User: The target is the [ribosomal protein bS18]-alanine N-acetyltransferase from Actinomycetes: MTTGTVTIGPLQHADVPKCHEIELALFPGEDPWSENAFHSELDNGNYYIGAYAADELVGYAGLAASPHEASVHTIAVVKHWQGRGVGKLLLRTLLARADEIGVPVYLEVRTDNEPAIAMYLAHGFEHLGLRRRYYQPSGADAYTMGRPAQSV

The starting design is a 70-residue minibinder: MELLFFGYKPGDLLSRRRAKMFLYDNLRYAGVPEEDKHSIVDKILAELEAISPGEFLLEDIVALYRKYVR

Co-folded model of the target and the binder:
């Protein structure tokens, strides 16, 4: 069995300073979230989860849902943990929640983020469109992708 | 058509990125053509930045959405 097990748990207010650090490192020029914004997300009851290795936060993700649809707000994995399946574990956890509700899931992803796009396609997402200059101030484009509600 | 609130309530604070996602999701739900969404989102975000740079109250987002989408 692989060593260095990563566990998923509810994202906590105590994690927020680390989340902000990760946001600044991964999303410069793409409107990184403030600590206040993270606290608000946790307080509003949206589904936010963390990935932990030996109690250290190595990634996080969030899903906002309504009775009609859900949206992936963020999936972030610290750089030295990328490419090890953490993002996939986070995504599957969010999708399990969406399937419990029975709603489609939507997201935006940078057009140059090939690993993320491949992961989304492998999990039932399909391309819906292109939003030019979606990310500011970087000016990067985004694909919009959607995953149909799963039949019961 | 009613807005999708995604669990947000008056007094909740949204980042610029989250507000952008909220706006696009509601424009999709309302059936607004894709080519019109970008202009609407840009106008709303510009007004939100003037009110409270970088972090926006839900009620301000909703008020501006209704101003531009009605």
């Amino acid at each position: 069995m692989t060593t260095g097990t990563v566990t998923i748990g509810p994202l906590q207010h105590a994690d927020v300073p680390k989340c902000h650090e990760i946001e600044l490192a991964l999303f410069p020029g793409e409107d990184p979230w403030s600590e206040n914004a993270f606290h608000s997300e946790l307080d509003n009851g949206n589904y936010y989860i963390g990935a932990y290795a030996a109690d250290e936060l190595v990634g996080y993700a969030g899903l906002a849902a309504s009775p009609h649809e859900a949206s992936v707000h963020t999936i972030a994995v610290v750089k030295h943990w990328q490419g090890r399946g953490v993002g996939k574990l986070l995504l599957r956890t969010l999708l399990a929640r969406a399937d419990e509700i029975g709603v489609p899931v939507y997201l935006e992803v940078r057009t140059d983020n090939e690993p993320a796009i491949a992961m989304y396609l492998a999990h039932g997402f399909e391309h819906l469109g292109l939003r030019r200059r979606y990310y500011q101030p970087s000016g990067a484009d985004a694909y919009t992708m959607g995953r149909p509600a799963q039949s019961v | 058509m009613e807005l999708l609130f995604f669990g947000y309530k008056p007094g909740d604070l949204l980042s610029r990125r989250r507000a952008k996602m909220f706006l696009y999701d509601n424009l999709r739900y309302a059936g607004v053509p894709e080519e019109d969404k970008h202009s609407i989102v840009d106008k709303i975000l510009a007004e939100l930045e003037a009110i409270s740079p970088g972090e926006f109250l839900l009620e301000d987002i909703v008020a501006l959405y209704r101003k531009y989408v009605r």

Where do they meet?

Expert: Nothing here is measured in a lab; every structure and outcome is a computer prediction. The binder's opening loop lies along target residues A64 to E69 and reaches E41. Its first helix meets the target's acidic E23 and D31 and the rings of W33, H73 and Y134, while its second helix approaches target R131. Each mutant is built on and compared with the reference, the best design so far.

User: Suppose someone swaps in L4->T/L13->T/R16->Y. Is that a predicted upgrade?

Expert: No, a large predicted downgrade. In the binder's loop, L4 rests against target S66, H68 and E69 and L13 grazes S40, while R16 in helix 1 pairs with target D31. The mutant cannot be placed reliably, and no single substitution can be blamed.

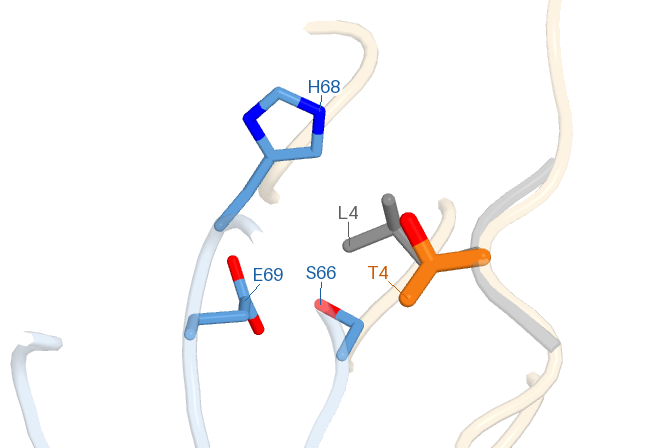
L4->T is overlaid on the reference pose near target S66, H68 and E69, with the old side chain gray, the new one orange and target residues blue. Only one of the repeated predictions is pictured each time, with dashes for its possible hydrogen bonds; the description keeps to bonds found in a majority of the models.

User: Is R17->Y an upgrade over the reference?

Expert: No, predicted binding falls sharply. R17, in helix 1, forms a salt bridge with target E23 and lies against W33. Tyrosine leaves the pose uncertain, plausibly because a neutral ring cannot replace that charge pairing.

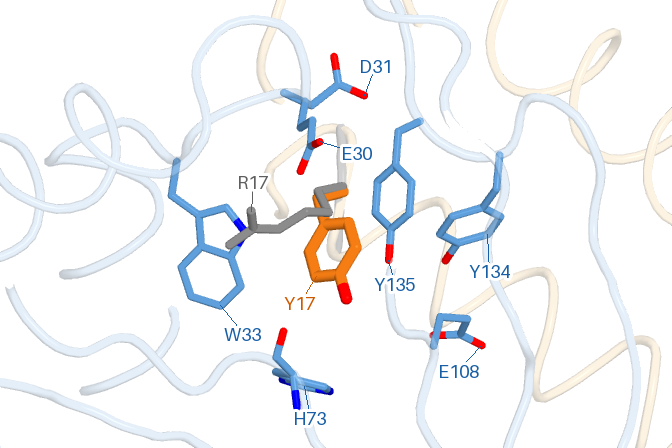
R17->Y is overlaid on the reference pose near target D31, W33 and Y135.

User: Would L4->S/R28->W strengthen the modelled grip?

Expert: No, it greatly weakens the modelled grip, and no dependable pose emerges. Serine offers less packing surface than the loop's L4, and tryptophan cannot reproduce the salt bridge from helix 1's R28 to target E69. Either could matter.

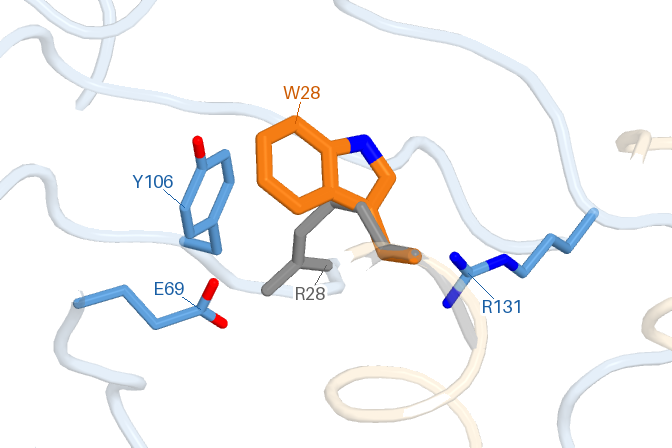
R28->W is overlaid on the reference pose near target E69, Y106 and R131.

User: Any predicted penalty from F6->L?

Expert: Yes, a predicted penalty. The loop's F6 lies against target A64, A65, S66 and E69, and its backbone hydrogen-bonds to N46. Leucine finds no lasting contact, the pose shifts, and binder Y8 loses target E41 and N44. A shorter, branched side chain may anchor this loop poorly.

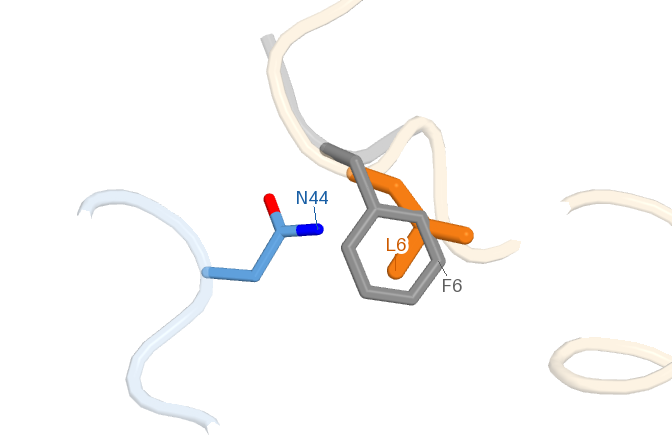
F6->L appears near target N44, with the old binder overlaid on the new pose.

User: If R16->D/H38->Q were adopted, would it be worth keeping?

Expert: Yes, predicted binding improves, and this becomes the reference. D16 gives up the salt bridge to target D31 and puts like charges close together, but binder S15 and the backbones of D16 and R17 now hydrogen-bond to D31. In helix 2, Q38 bonds to the backbone of target R132, which histidine only brushed. The credit could belong to either substitution or both.

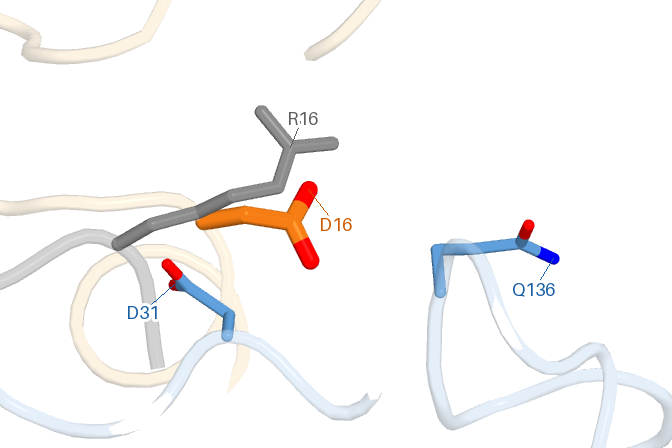
R16->D appears beside target D31 and Q136.

User: Does the M21->T/Y24->L/E34->R mutant enhance predicted binding?

Expert: No, it greatly reduces predicted binding, leaving no trustworthy pose. In helix 1, M21 covers target W33 and H73, and Y24 meets target R131 and Y134. In helix 2, E34 pairs with that same R131. Reduced packing and charge repulsion are both possible causes.

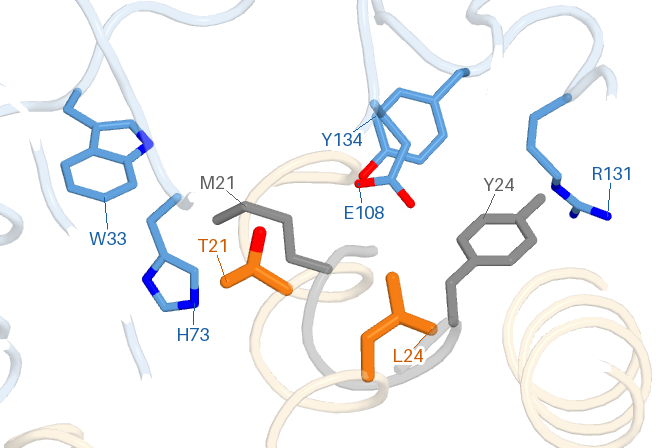
M21->T/Y24->L appears among target W33, H73, R131 and Y134.

User: Suppose someone swaps in K20->G/M21->N. Is that an upgrade?

Expert: No, a predicted downgrade. Helix 1's K20 lies along target Y134 and bonds to its backbone; glycine does neither and may loosen the helix. Binder N21 finds hydrogen bonds to target R131 and Y134 but abandons W33 and H73.

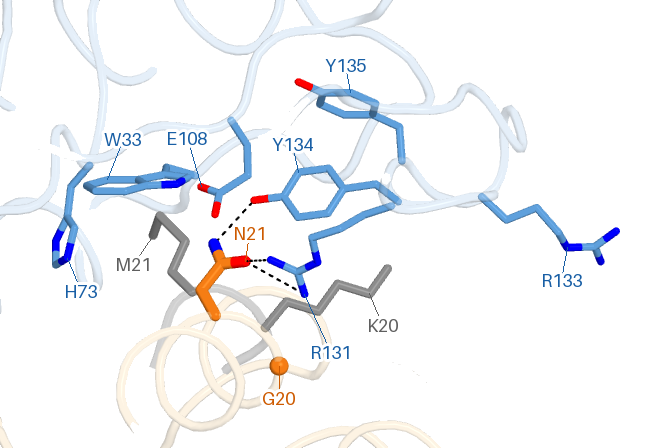
K20->G/M21->N appears among target W33, H73, R131 and Y134.

User: Is E2->Y an upgrade over the reference?

Expert: No, it is predicted to be a sideways move, so E2 stays. This residue near the binder's N-terminus only skims target H68, and tyrosine makes no persistent contact.

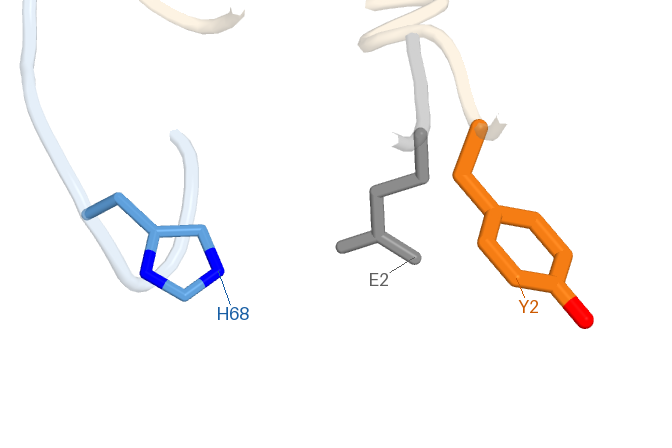
E2->Y appears near target H68.

User: Would F6->Y/G7->E strengthen the modelled grip?

Expert: No, the modelled grip is far weaker and the placement uncertain. Tyrosine adds a hydroxyl to the binder ring lying against target A64 and A65, while glutamate replaces a flexible glycine beside target N44. The loop may not accommodate both.

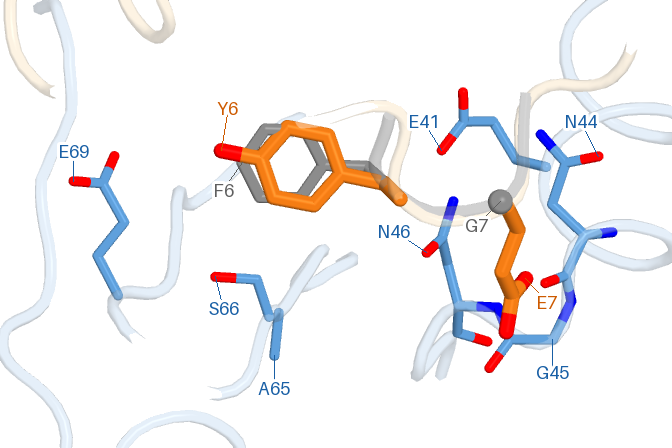
F6->Y/G7->E is overlaid on the reference pose near target N44, N46 and A65.

User: Any penalty from D16->A/K20->Q/R28->N?

Expert: Yes, a heavy predicted penalty. Binder A16 loses the backbone bond to target D31, and N28 trades target E69 and Y106 for a hydrogen bond to R131. Q20 keeps lysine's contacts with target Y134, but binder R17 loses its bridge to E23, so the losses extend beyond the substituted positions.

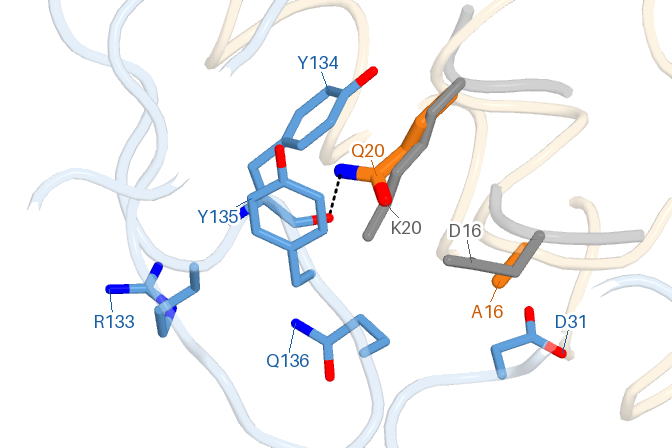
D16->A/K20->Q appears near target D31, Y134 and Q136.

User: Would K20->N be worth keeping?

Expert: No, predicted binding declines steeply. Asparagine still touches target Y134 but bonds to R131 instead of the Y134 backbone, and binder S15 and D16 lose their bonds to target D31. Lysine's reach and charge may help seat the helix.

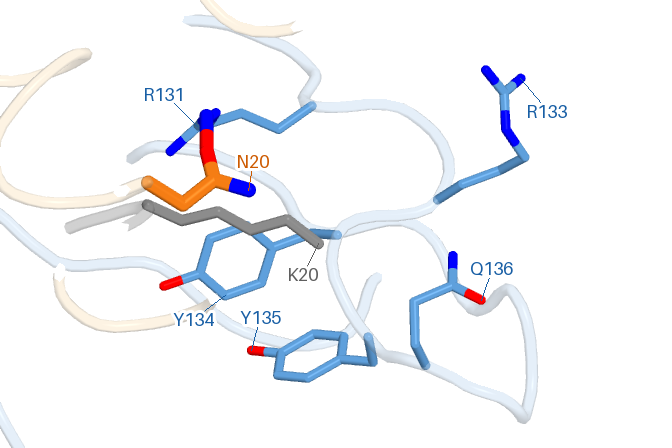
K20->N appears near target R131 and Y134.

User: Does L4->I/D16->E/R18->K enhance computed binding?

Expert: No, computed binding drops greatly, although each substitution is conservative. In helix 1, K18 keeps arginine's contacts with target W33 and E41 but loses A37 and S40. Binder E16 loses the backbone bond to target D31, while I4 adds contact with target H68. Side-chain shape may matter as well as charge.

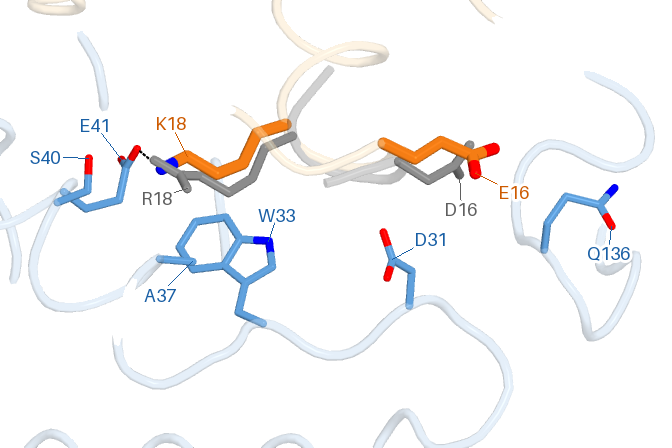
D16->E/R18->K appears among target D31, W33, A37, S40 and E41.

User: Suppose someone swaps in F6->Y/R28->K. Is that an upgrade?

Expert: No, a large predicted downgrade. Y6 still meets target A64 and A65, and K28 retains target E69 and Y106. The loop's backbone bond to target N46 goes, and binder R18 loses some contact with S40 and E41, but these modest changes hardly explain the size of the drop.

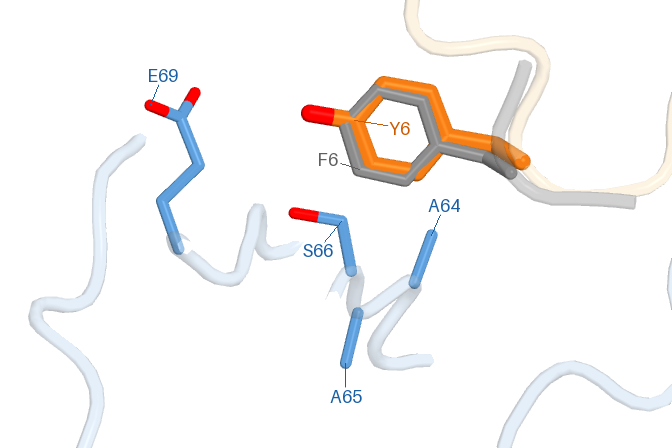
F6->Y appears beside target A64, A65, S66 and E69.

User: Is Y24->D an upgrade over the reference?

Expert: No, it is a predicted downgrade. Aspartate gains a salt bridge to target R131 but loses the packing against Y134 and sits near the target's acidic E108. Those costs seem to outweigh the new bridge.

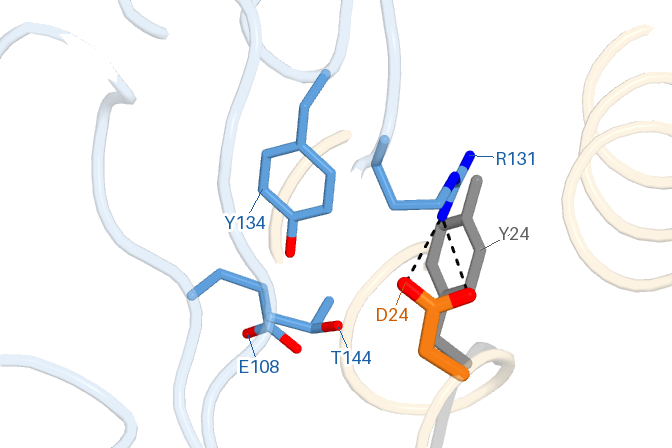
Y24->D appears among target E108, R131 and Y134.

User: Would R17->V/Y24->W/R28->F strengthen the expected grip?

Expert: No, the expected grip is much weaker, with no reliable arrangement. Both arginines that pair with target E23 and E69 become nonpolar, and binder position 24 grows bulkier. Their effects cannot be separated.

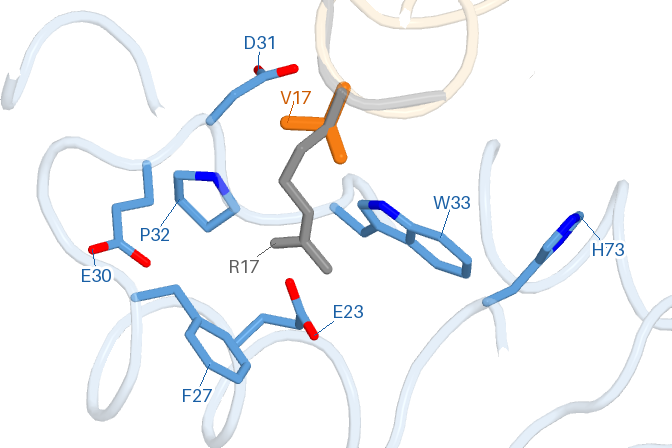
R17->V is overlaid on the reference pose near target E23, D31 and W33.

User: Any penalty from F6->K?

Expert: None; it is a predicted bonus and becomes the reference. Lysine keeps contact with target A64 and A65, reaches S66, and adds a salt bridge to E69 and a hydrogen bond to S71. Binder G7 and D12 gain bonds to target N44, though Y8 loses its bond to E41. Lysine probably suits this spot because its long chain packs while its charged tip meets an acid, a pairing unavailable to leucine or tyrosine.

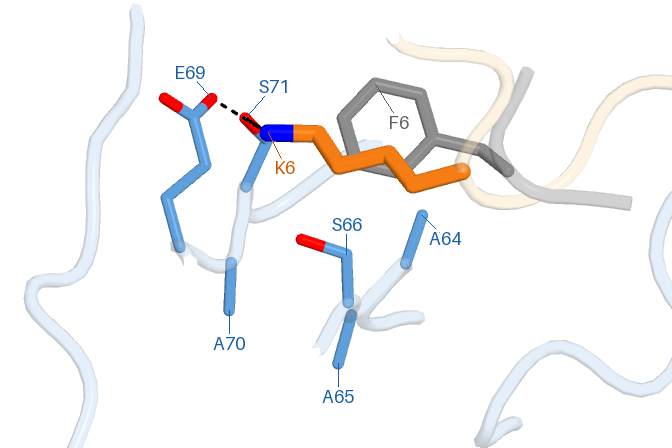
F6->K appears among target A64, A65, E69 and S71.

User: If F5->Y/Y8->F/L58->F were adopted, would it be worth keeping?

Expert: Yes, predicted binding improves, making this the reference. In the loop, F8 rests on target H73 as tyrosine did, and K6 gains a backbone bond to target N46 while leaving S66. Neither loop position 5 nor position 58 in helix 3 consistently touches the target, before or after. The contacts do not clearly explain the gain.

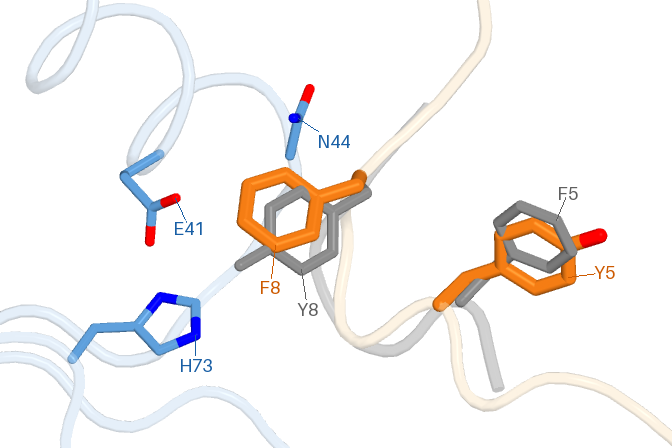
F5->Y/Y8->F appears with target E41, N44 and H73.

User: Does R28->Y enhance predicted binding?

Expert: No, it sharply reduces predicted binding, and the pose becomes uncertain. Arginine pairs with target E69 and leans on Y106. This lone substitution suggests that a neutral ring cannot fill that role.

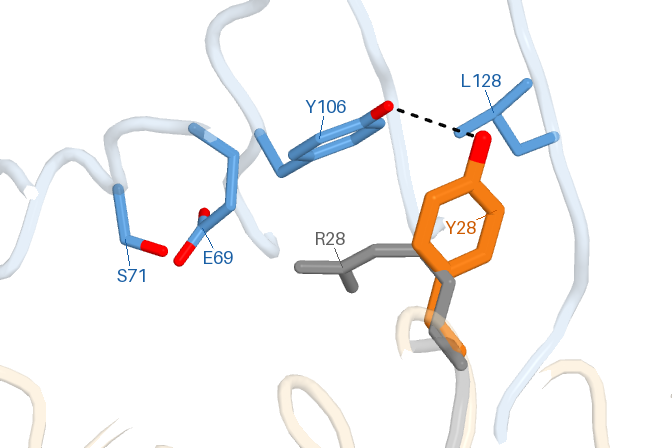
R28->Y appears near target E69, S71 and Y106.

User: Suppose someone swaps in S15->A/D25->F/Y29->E. Is that an upgrade?

Expert: No, a large predicted downgrade, without a credible pose. In the reference, the loop's S15 and helix 1's D25 and Y29 hydrogen-bond to target D31, S71 and H68, respectively. Alanine and phenylalanine cannot make such side-chain bonds, and glutamate removes a ring from beside H68; any of these could contribute.

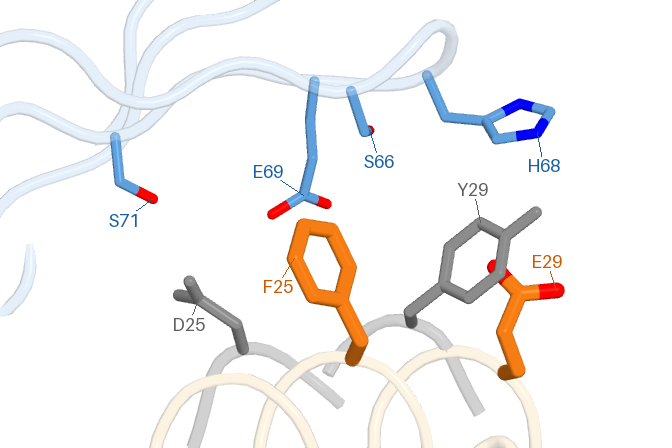
D25->F/Y29->E is overlaid on the reference pose near target H68, E69 and S71.

User: Which design comes out best?

Expert: The one carrying F5->Y/F6->K/Y8->F/R16->D/H38->Q/L58->F, predicted to bind far better than the start: MELLYKGFKPGDLLSDRRAKMFLYDNLRYAGVPEEDKQSIVDKILAELEAISPGEFLFEDIVALYRKYVR

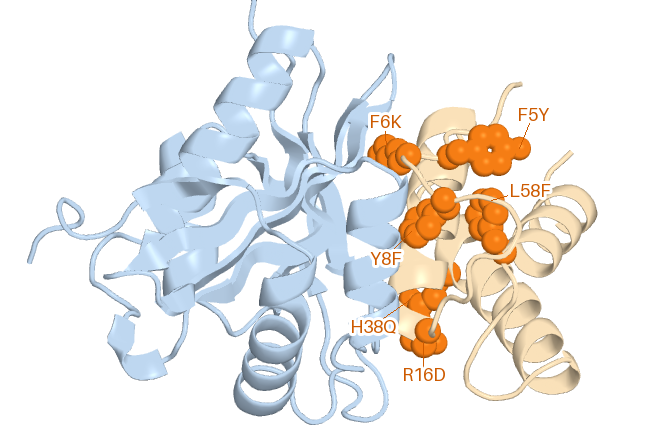
The whole complex shows the target in pale blue and the binder in pale orange, with substituted side chains as orange spheres.

User: What does this target want from a binder?

Expert: The predictions favor long, positive side chains facing the target's acids: binder K6 and R28 at E69, R17 at E23, and R18 at E41. They also favor binder K20 along target Y134, and the ring of Y24 against R131 and Y134. Single substitutions support the choices at 6, 17, 20, 24 and 28.

With less direct evidence, they favor nonpolar F8 and M21 against target H73, and hydrogen bonds from binder positions 15 to 17 to target D31, from D25 to target S71, and from Q38 to the target's R132 backbone.

They disfavor tyrosine at 17 or 28, leucine at 6, a short side chain at 20 and aspartate at 24. Matching charges alone is a poor guide: the mutant with D16 gives up a salt bridge and fares better, while the one with D24 gains one and fares worse.